Nanobody recognition of a HIT family protein

The surface covered by this nanobody lay across strands, loops and a helical segment of a HIT family protein from Alphaproteobacteria. It offered a nonpolar patch of phenylalanine and proline, a strand with backbone available for hydrogen bonding, and several charged side chains.

Target sequence: MLIDKPIGRLTNFYLLGSIEPDRPAQSLVVPFRHMATLFELNSAEWAELGNALQVAKSFLDPFRPSGWTIGWNVGAIAGQEVFHAHLHVVARFAEEPTAGRGIHALFRTP

Starting nanobody: EVQLQASGGGLVQAGGSLRLSCAASGSGFRIFMWAWYRQSPGKERELVAKSLLGRISYADSVKGRFTISNDAAKNTVDLQMNSLKPEDTAVYYCNAVYLDTGVELATVPDVWGQGTQVTVSS

Computed backbone of the complex, before any changes:
Amino acid sequence: MLIDKPIGRLTNFYLLGSIEPDRPAQSLVVPFRHMATLFELNSAEWAELGNALQVAKSFLDPFRPSGWTIGWNVGAIAGQEVFHAHLHVVARFAEEPTAGRGIHALFRTP
Amino acid sequence: EVQLQASGGGLVQAGGSLRLSCAASGSGFRIFMWAWYRQSPGKERELVAKSLLGRISYADSVKGRFTISNDAAKNTVDLQMNSLKPEDTAVYYCNAVYLDTGVELATVPDVWGQGTQVTVSS
Repeated sequence: MLIDKPIGRLTNFYLLGSIEPDRPAQSLVVPFRHMATLFELNSAEWAELGNALQVAKSFLDPFRPSGWTIGWNVGAIAGQEVFHAHLHVVARFAEEPTAGRGIHALFRTP
Repeated sequence: EVQLQASGGGLVQAGGSLRLSCAASGSGFRIFMWAWYRQSPGKERELVAKSLLGRISYADSVKGRFTISNDAAKNTVDLQMNSLKPEDTAVYYCNAVYLDTGVELATVPDVWGQGTQVTVSS
């Protein structure tokens, strides 16, 4: 069963939504052109990314998130498992067990 | 298209109880969020209780007195309201967010039921 559903297509990116019980709700912004990391995006892709982000956010807005964690995992050591660039747009909620824990949590463990 | 029907409102004395119910019509959908909102005349609609992706939360003003619960098999959500106060007088609205994959591109529709009046007399 696929957990990612197509939610939009733009010129340079397609967008996926991921909503399942007991998992973070998120959208993914994925370039059509293959490259491993965001550092390889071209000028047209960079120019469109802001719009892509807004579309990705709008998909999740009906849940009325309390906040967002938005980012890229770049490289295996940073948690990248698929070596095609993709931007995570993660809706955050006061009700989740990890509320208040974001990227800065990396600096608090060990 | 999913439609919501709320019921269970009415008039009750302070200290009493009411149970609101909301049913989603249709088939082939999965609801990921249920919420109850309320609105008093001249005020903005406020969140009362929410069930989202398996997690429940309440407005501070109703904690310990109200309980949200849902039945996935029946596609219903209830709000049990105990120890009611005159301040709880409002029109109550149920709200649901579901995943619609019946088209090429998935969407997350946000649907609302008709309001049901709850009046708490002193």

Residues are numbered sequentially along each chain, without an antibody numbering scheme. All structures were computer models, and every effect on binding was predicted from them rather than measured.

At the start, all three binding loops of the nanobody (CDR1, CDR2 and CDR3) met target F63. CDR3 also ran along the target strand from K5 to G8, while target E20, R64 and E95 formed salt bridges with the binder. Each trial altered the incumbent, the best design so far, and was judged against it.

1. V97L, E104Q and A106V were made together in CDR3. V97 had rested on target P62 and F63, E104 had grazed P6, and A106 had lain against K5 with a backbone hydrogen bond to P6. The set was predicted to be severely damaging and was dropped. No reliable binding pose emerged. Crowding at 97 or 106 was plausible, but the three effects could not be separated.

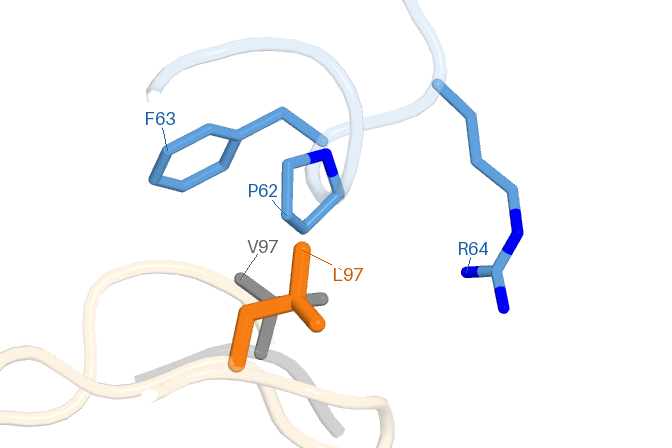
V97L beside target P62, F63 and R64, with the old side chain gray, the new one orange and target residues blue. These views use one predicted model apiece and draw its polar contacts as dashes; the description keeps to bonds found in a majority of the models.

2. V97F put a ring in place of the valine touching target P62 and F63, and E104D shortened the glutamate near target P6. Binding was predicted to weaken greatly, so the incumbent stayed. The new contacts were uncertain, although phenylalanine may have been too large for the space that valine filled.

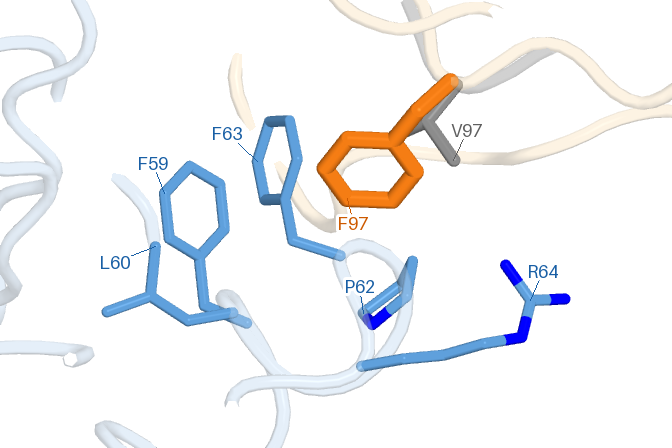
V97F overlaid on the incumbent's pose, near target F59, P62 and F63.

3. L52I changed a CDR2 leucine lying on target F63 and F93, while A106S added a hydroxyl to the alanine beside target K5 and P6. This pair was predicted to be highly damaging. The model could not place the variant with confidence. Either branching nearer the backbone or a poorly satisfied polar group might have disturbed the fit.

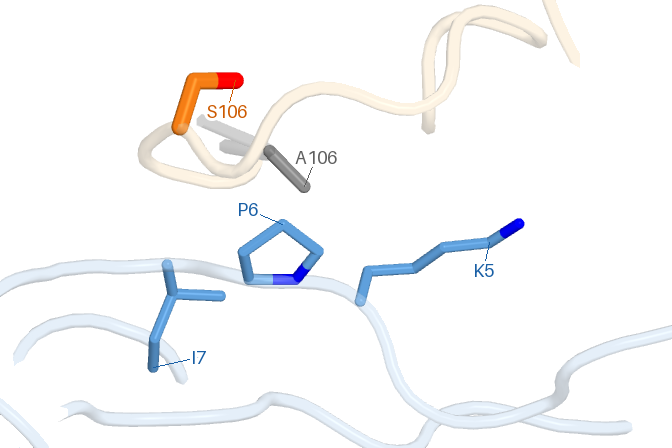
A106S overlaid on the incumbent's pose, beside target K5, P6 and I7.

4. In CDR1, R30Y replaced the salt-bridge partner of target E20, and M33H replaced a methionine touching target F63. A large weakening of binding was predicted, with no dependable pose. Histidine may have been a poor substitute for a flexible, nonpolar chain against an aromatic ring, though its effect was not isolated.

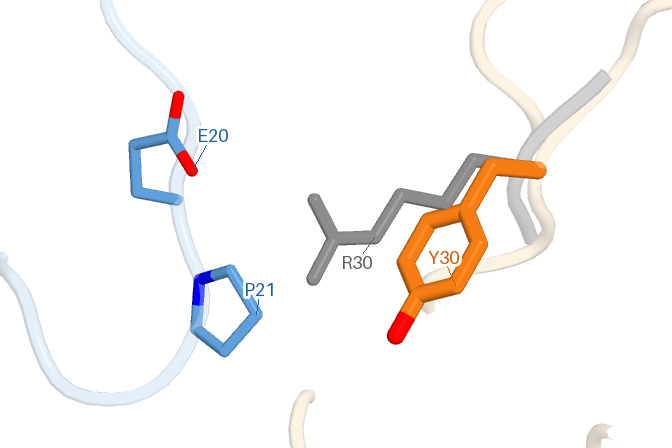
R30Y overlaid on the incumbent's pose, near target E20 and P21.

5. L52F enlarged the leucine against target F63 and F93, and E104L removed the charge from a residue brushing target P6. The substitutions were predicted to weaken binding and were discarded. The complex was too uncertain to show why the added nonpolar surface did not help.

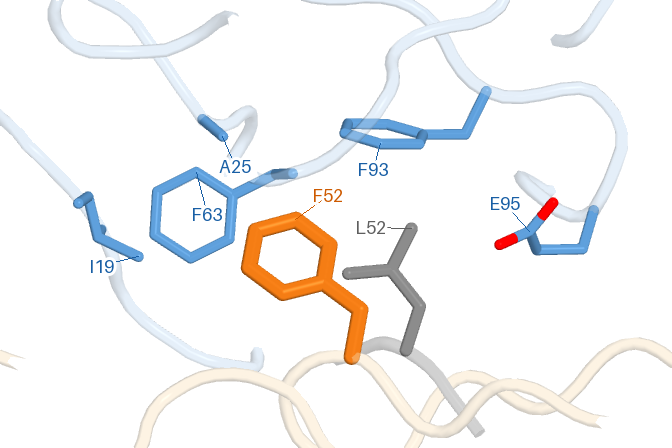
L52F among target I19, F63, F93 and E95.

6. L52V shortened the same leucine on target F63 and F93, while A106I enlarged the alanine at target K5 and P6. Together they were predicted to be very damaging. No trustworthy pose was found, but valine might have fallen short of the rings, or isoleucine crowded the strand.

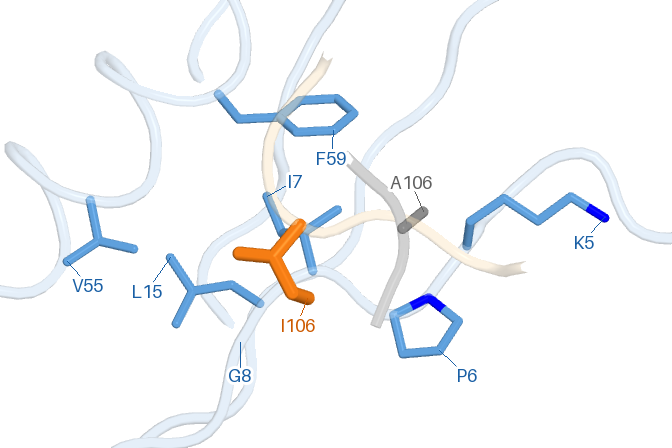
A106I overlaid on the incumbent's pose, near target K5, P6, I7 and F59.

7. F32W, M33V and L99F came together. F32 had contacted target I19, E20, P21 and F63, M33 had touched F63, and L99 had only skimmed I19 and F59. Predicted binding weakened sharply. The variant had no well-defined placement, and excess bulk from the two larger aromatic side chains was one possible cause.

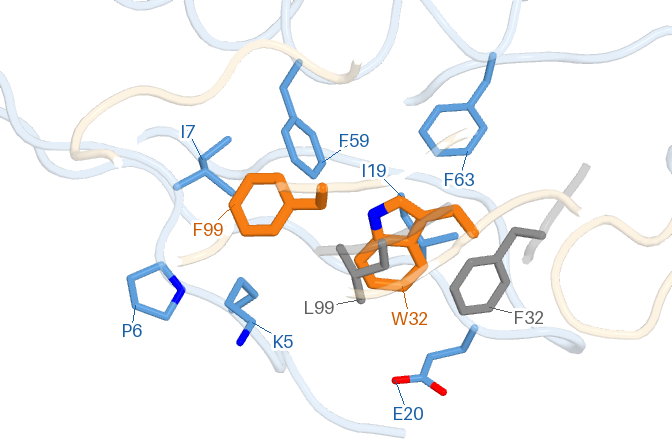
F32W and L99F near target I19, E20, F59 and F63.

8. A106G alone removed the methyl group of the alanine that touched target K5 and paired with the backbone of P6. This small substitution was predicted to be severely damaging, and left no credible pose. Glycine can form the same backbone bond, so the loss probably reflected missing packing or a more flexible loop.

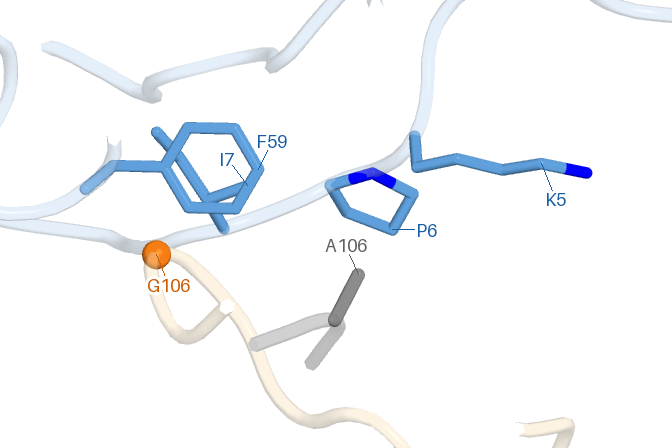
A106G overlaid on the incumbent's pose, beside target K5, P6, I7 and F59.

9. T101S trimmed a threonine touching target K5, and D110N neutralized the aspartate paired with target R64. The combination was predicted to be damaging. Its contacts could not be established, but asparagine cannot form a salt bridge, which offered a likely contribution.

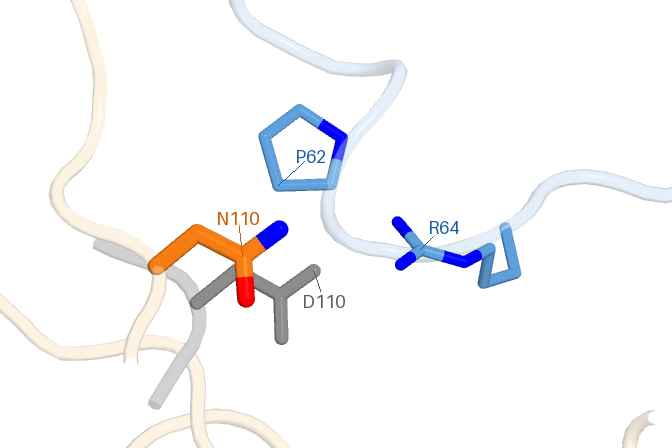
D110N beside target P62 and R64.

10. R30Y again replaced the arginine paired with target E20, now with L105D at a leucine covering target P6, I7 and G8. They were predicted to weaken binding greatly, and the starting design remained the incumbent. The pose was unreliable. A carboxylate may have been costly to bury against this nonpolar stretch.

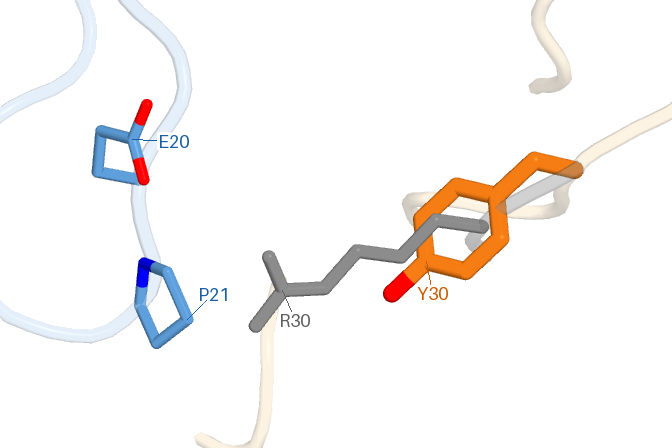
R30Y beside target E20 and P21.

11. S57R replaced a CDR2 serine hydrogen-bonded to target E95, and P109G replaced a CDR3 proline with no lasting target contact. The pair was predicted to be advantageous, and both entered the incumbent. R57 formed a salt bridge with target E95, against which binder K50 now also packed. Binder L99 reached target F59, and binder E104 paired with target R9. The added charge may have helped, or glycine may have let CDR3 settle differently.

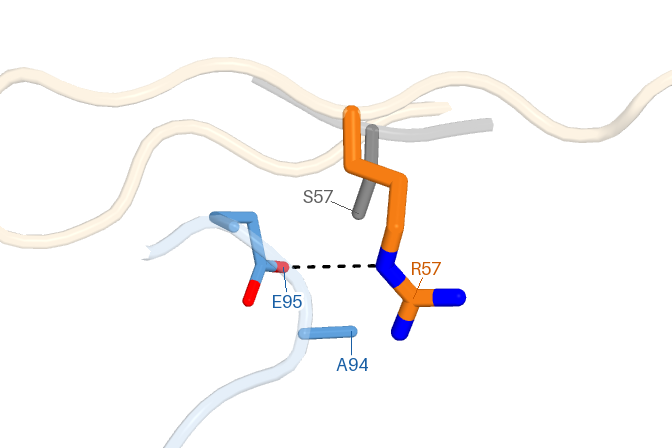
S57R beside target A94 and E95.

12. R57N replaced the arginine newly paired with target E95, and A106N altered the alanine at target K5 and P6. Binding was predicted to weaken, and neither was kept. N57 touched E95 without a salt bridge, while N106 retained the strand contacts and added a hydrogen bond to the P6 backbone. Binder L53 gained target I19, but binder F32 and K50 lost their packing against P21 and E95, respectively. The gains apparently did not repay the losses.

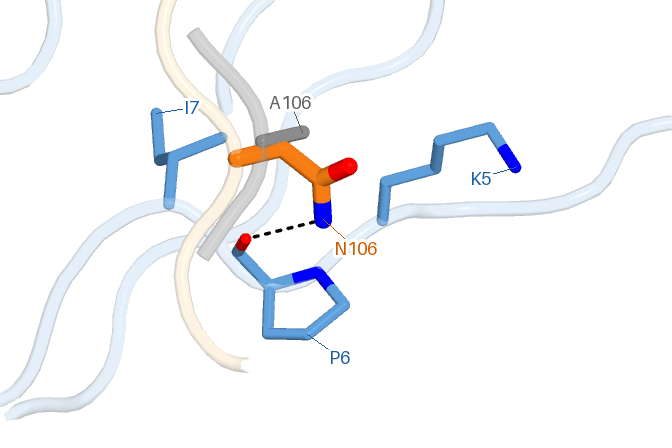
A106N beside target K5, P6 and I7.

13. F32I changed the phenylalanine then touching target I19, P21 and F63, and V97W enlarged the valine on target P62 and F63. The result was predicted to be highly damaging, with no convincing pose. Every enlargement of V97 had accompanied a large loss, suggesting a confined site, although none was tested alone.

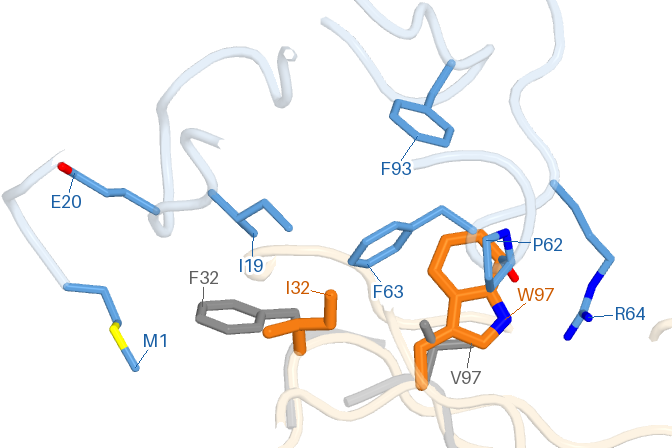
V97W and F32I overlaid on the incumbent's pose, near target I19, P62, F63 and F93.

14. F32A, on its own, removed the ring that lay against target I19, P21 and F63. It was predicted to strengthen binding greatly and was carried forward. A32 still touched F63, and binder L53 now lay against target I19, E20 and P21, although binder L99 lost target F59. Despite its own contacts, the ring had probably obstructed a better fit between CDR2 and the target loop.

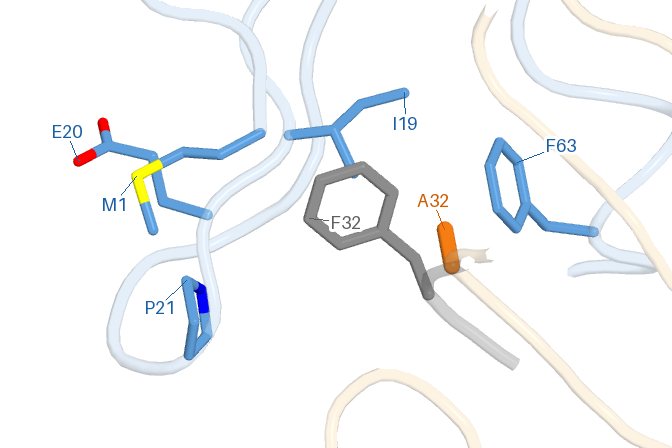
F32A among target M1, I19, E20, P21 and F63.

15. R30E, T101N and L105F were combined. In this incumbent R30 touched target M1, having left E20, while T101 touched L2 and L105 covered P6, I7 and G8. The set was predicted to be advantageous, and all three were retained. E30 stayed against M1 and hydrogen-bonded to its backbone, N101 only brushed L2 and K5, and F105 extended its coverage to R9. Broader strand packing and the new bond were both plausible contributors.

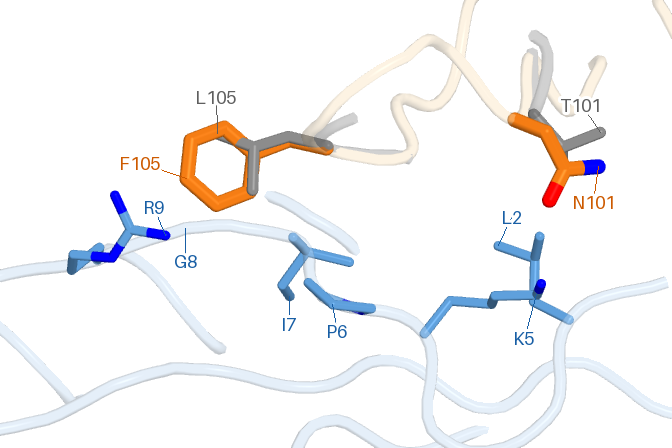
L105F and T101N near target L2 and the strand from K5 to R9.

16. T107F enlarged a CDR3 threonine that scarcely reached target F59. It was predicted to be tolerated, with no clear gain, so the incumbent stood. The ring likewise only grazed F59. Binder R55 gained contact with target E95, while packing against target E20, P62 and A94 diminished. The extra bulk seemingly found no pocket to fill.

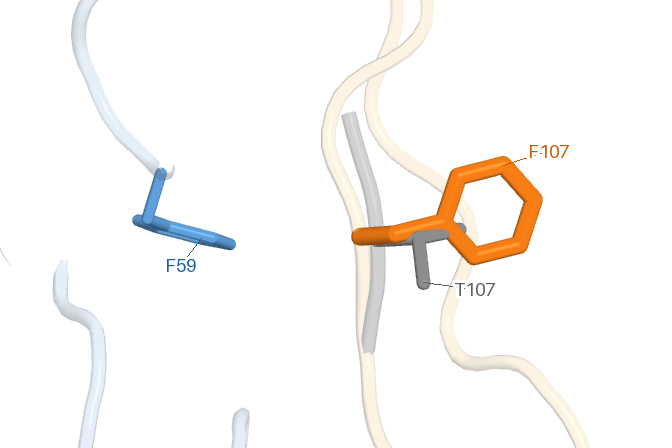
T107F beside target F59.

17. L99P, F105I and A106K all fell in CDR3. By then L99 touched target M1, L2 and I19, F105 spanned P6 to R9, and A106 touched L2 while bonding to the P6 backbone. Binding was predicted to weaken severely. The nanobody shifted: P99 and I105 made no stable contact, K106 merely brushed target D4, and binder E30 and R57 lost target M1 and A94, respectively. The substitutions appeared to have pulled CDR3 off the strand.

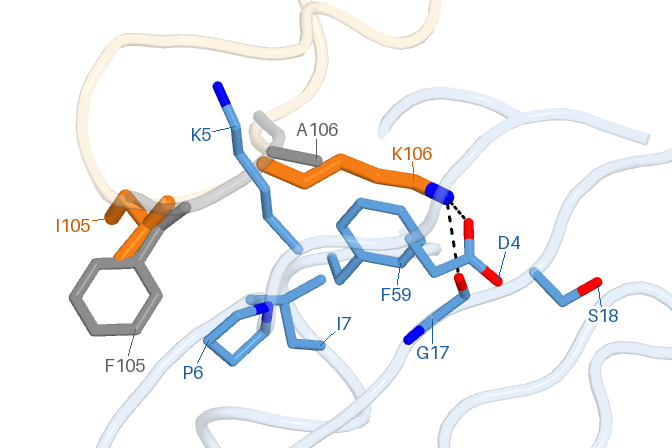
A106K and F105I near target D4, K5, P6 and I7.

18. R57S shortened the arginine now resting against target A94 and E95, and F105P replaced the ring spanning target P6 to R9. The pair was predicted to be damaging and was not kept. S57 hardly reached E95, and P105 touched only I7. New contacts from binder N101 to target L2 and binder E104 to target P6 seemed insufficient compensation.

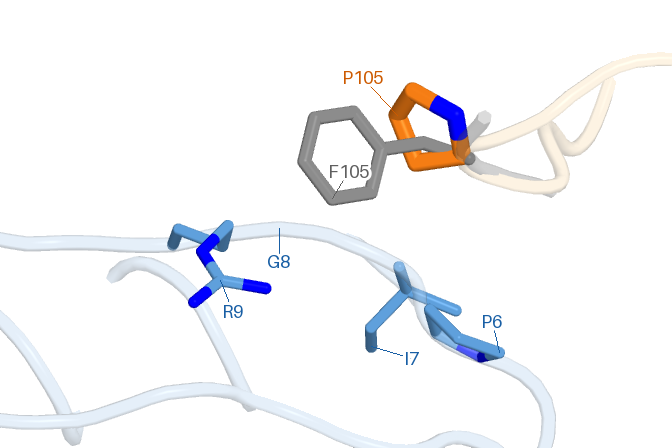
F105P beside target P6, I7, G8 and R9.

19. I56R changed an isoleucine in marginal contact with target E95, and R57T replaced the arginine on target A94 and E95. They were predicted to be tolerated, leaving binding about level and the incumbent in place. R56 had no persistent contact, while T57 still lay against E95. Arginine at 57 therefore seemed replaceable, at least with a positive charge next door.

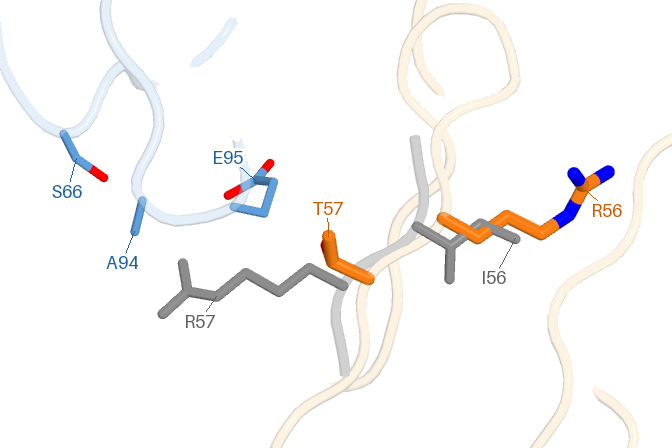
R57T and I56R near target S66, A94 and E95.

The best design overall came from trial 15 and carried R30E, F32A, S57R, T101N, L105F and P109G. Its interface was modelled with confidence, and it was predicted to bind far more strongly than the start.

Final nanobody: EVQLQASGGGLVQAGGSLRLSCAASGSGFEIAMWAWYRQSPGKERELVAKSLLGRIRYADSVKGRFTISNDAAKNTVDLQMNSLKPEDTAVYYCNAVYLDNGVEFATVGDVWGQGTQVTVSS

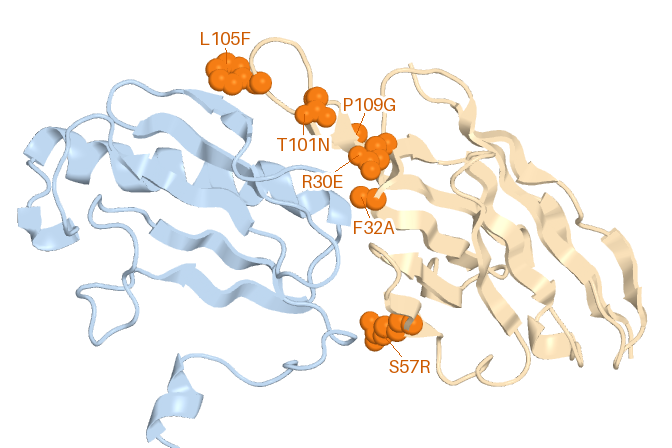
The final complex, with the target pale blue, the binder pale orange and side chains that differ from the start as orange spheres.

The predictions favored nonpolar side chains of modest size around target F63 and its neighbors F59, P62 and F93, supplied by binder A32, M33, L52, V97 and V108. Alanine at 32 gave the only gain traced to a single substitution, apparently by letting binder L53 meet the target loop from I19 to P21. Along the target strand, the favored arrangement was alanine at binder 106, bonded through its backbone to P6, beside a broad nonpolar residue such as F105. Binder L99 and E30 covered the target's amino terminus.

Complementary charges completed the preferred interface: binder K50 with target E95, binder E104 with target R9, and binder D110 with target R64, supported by a hydrogen bond from binder N95. Binder position 57 appeared to need contact with E95 more than a salt bridge. The predictions argued against glycine at 106 and, less directly because those substitutions came in combinations, against enlarging A106 or V97, replacing M33 or L52, neutralizing D110, or placing aspartate or proline at 105.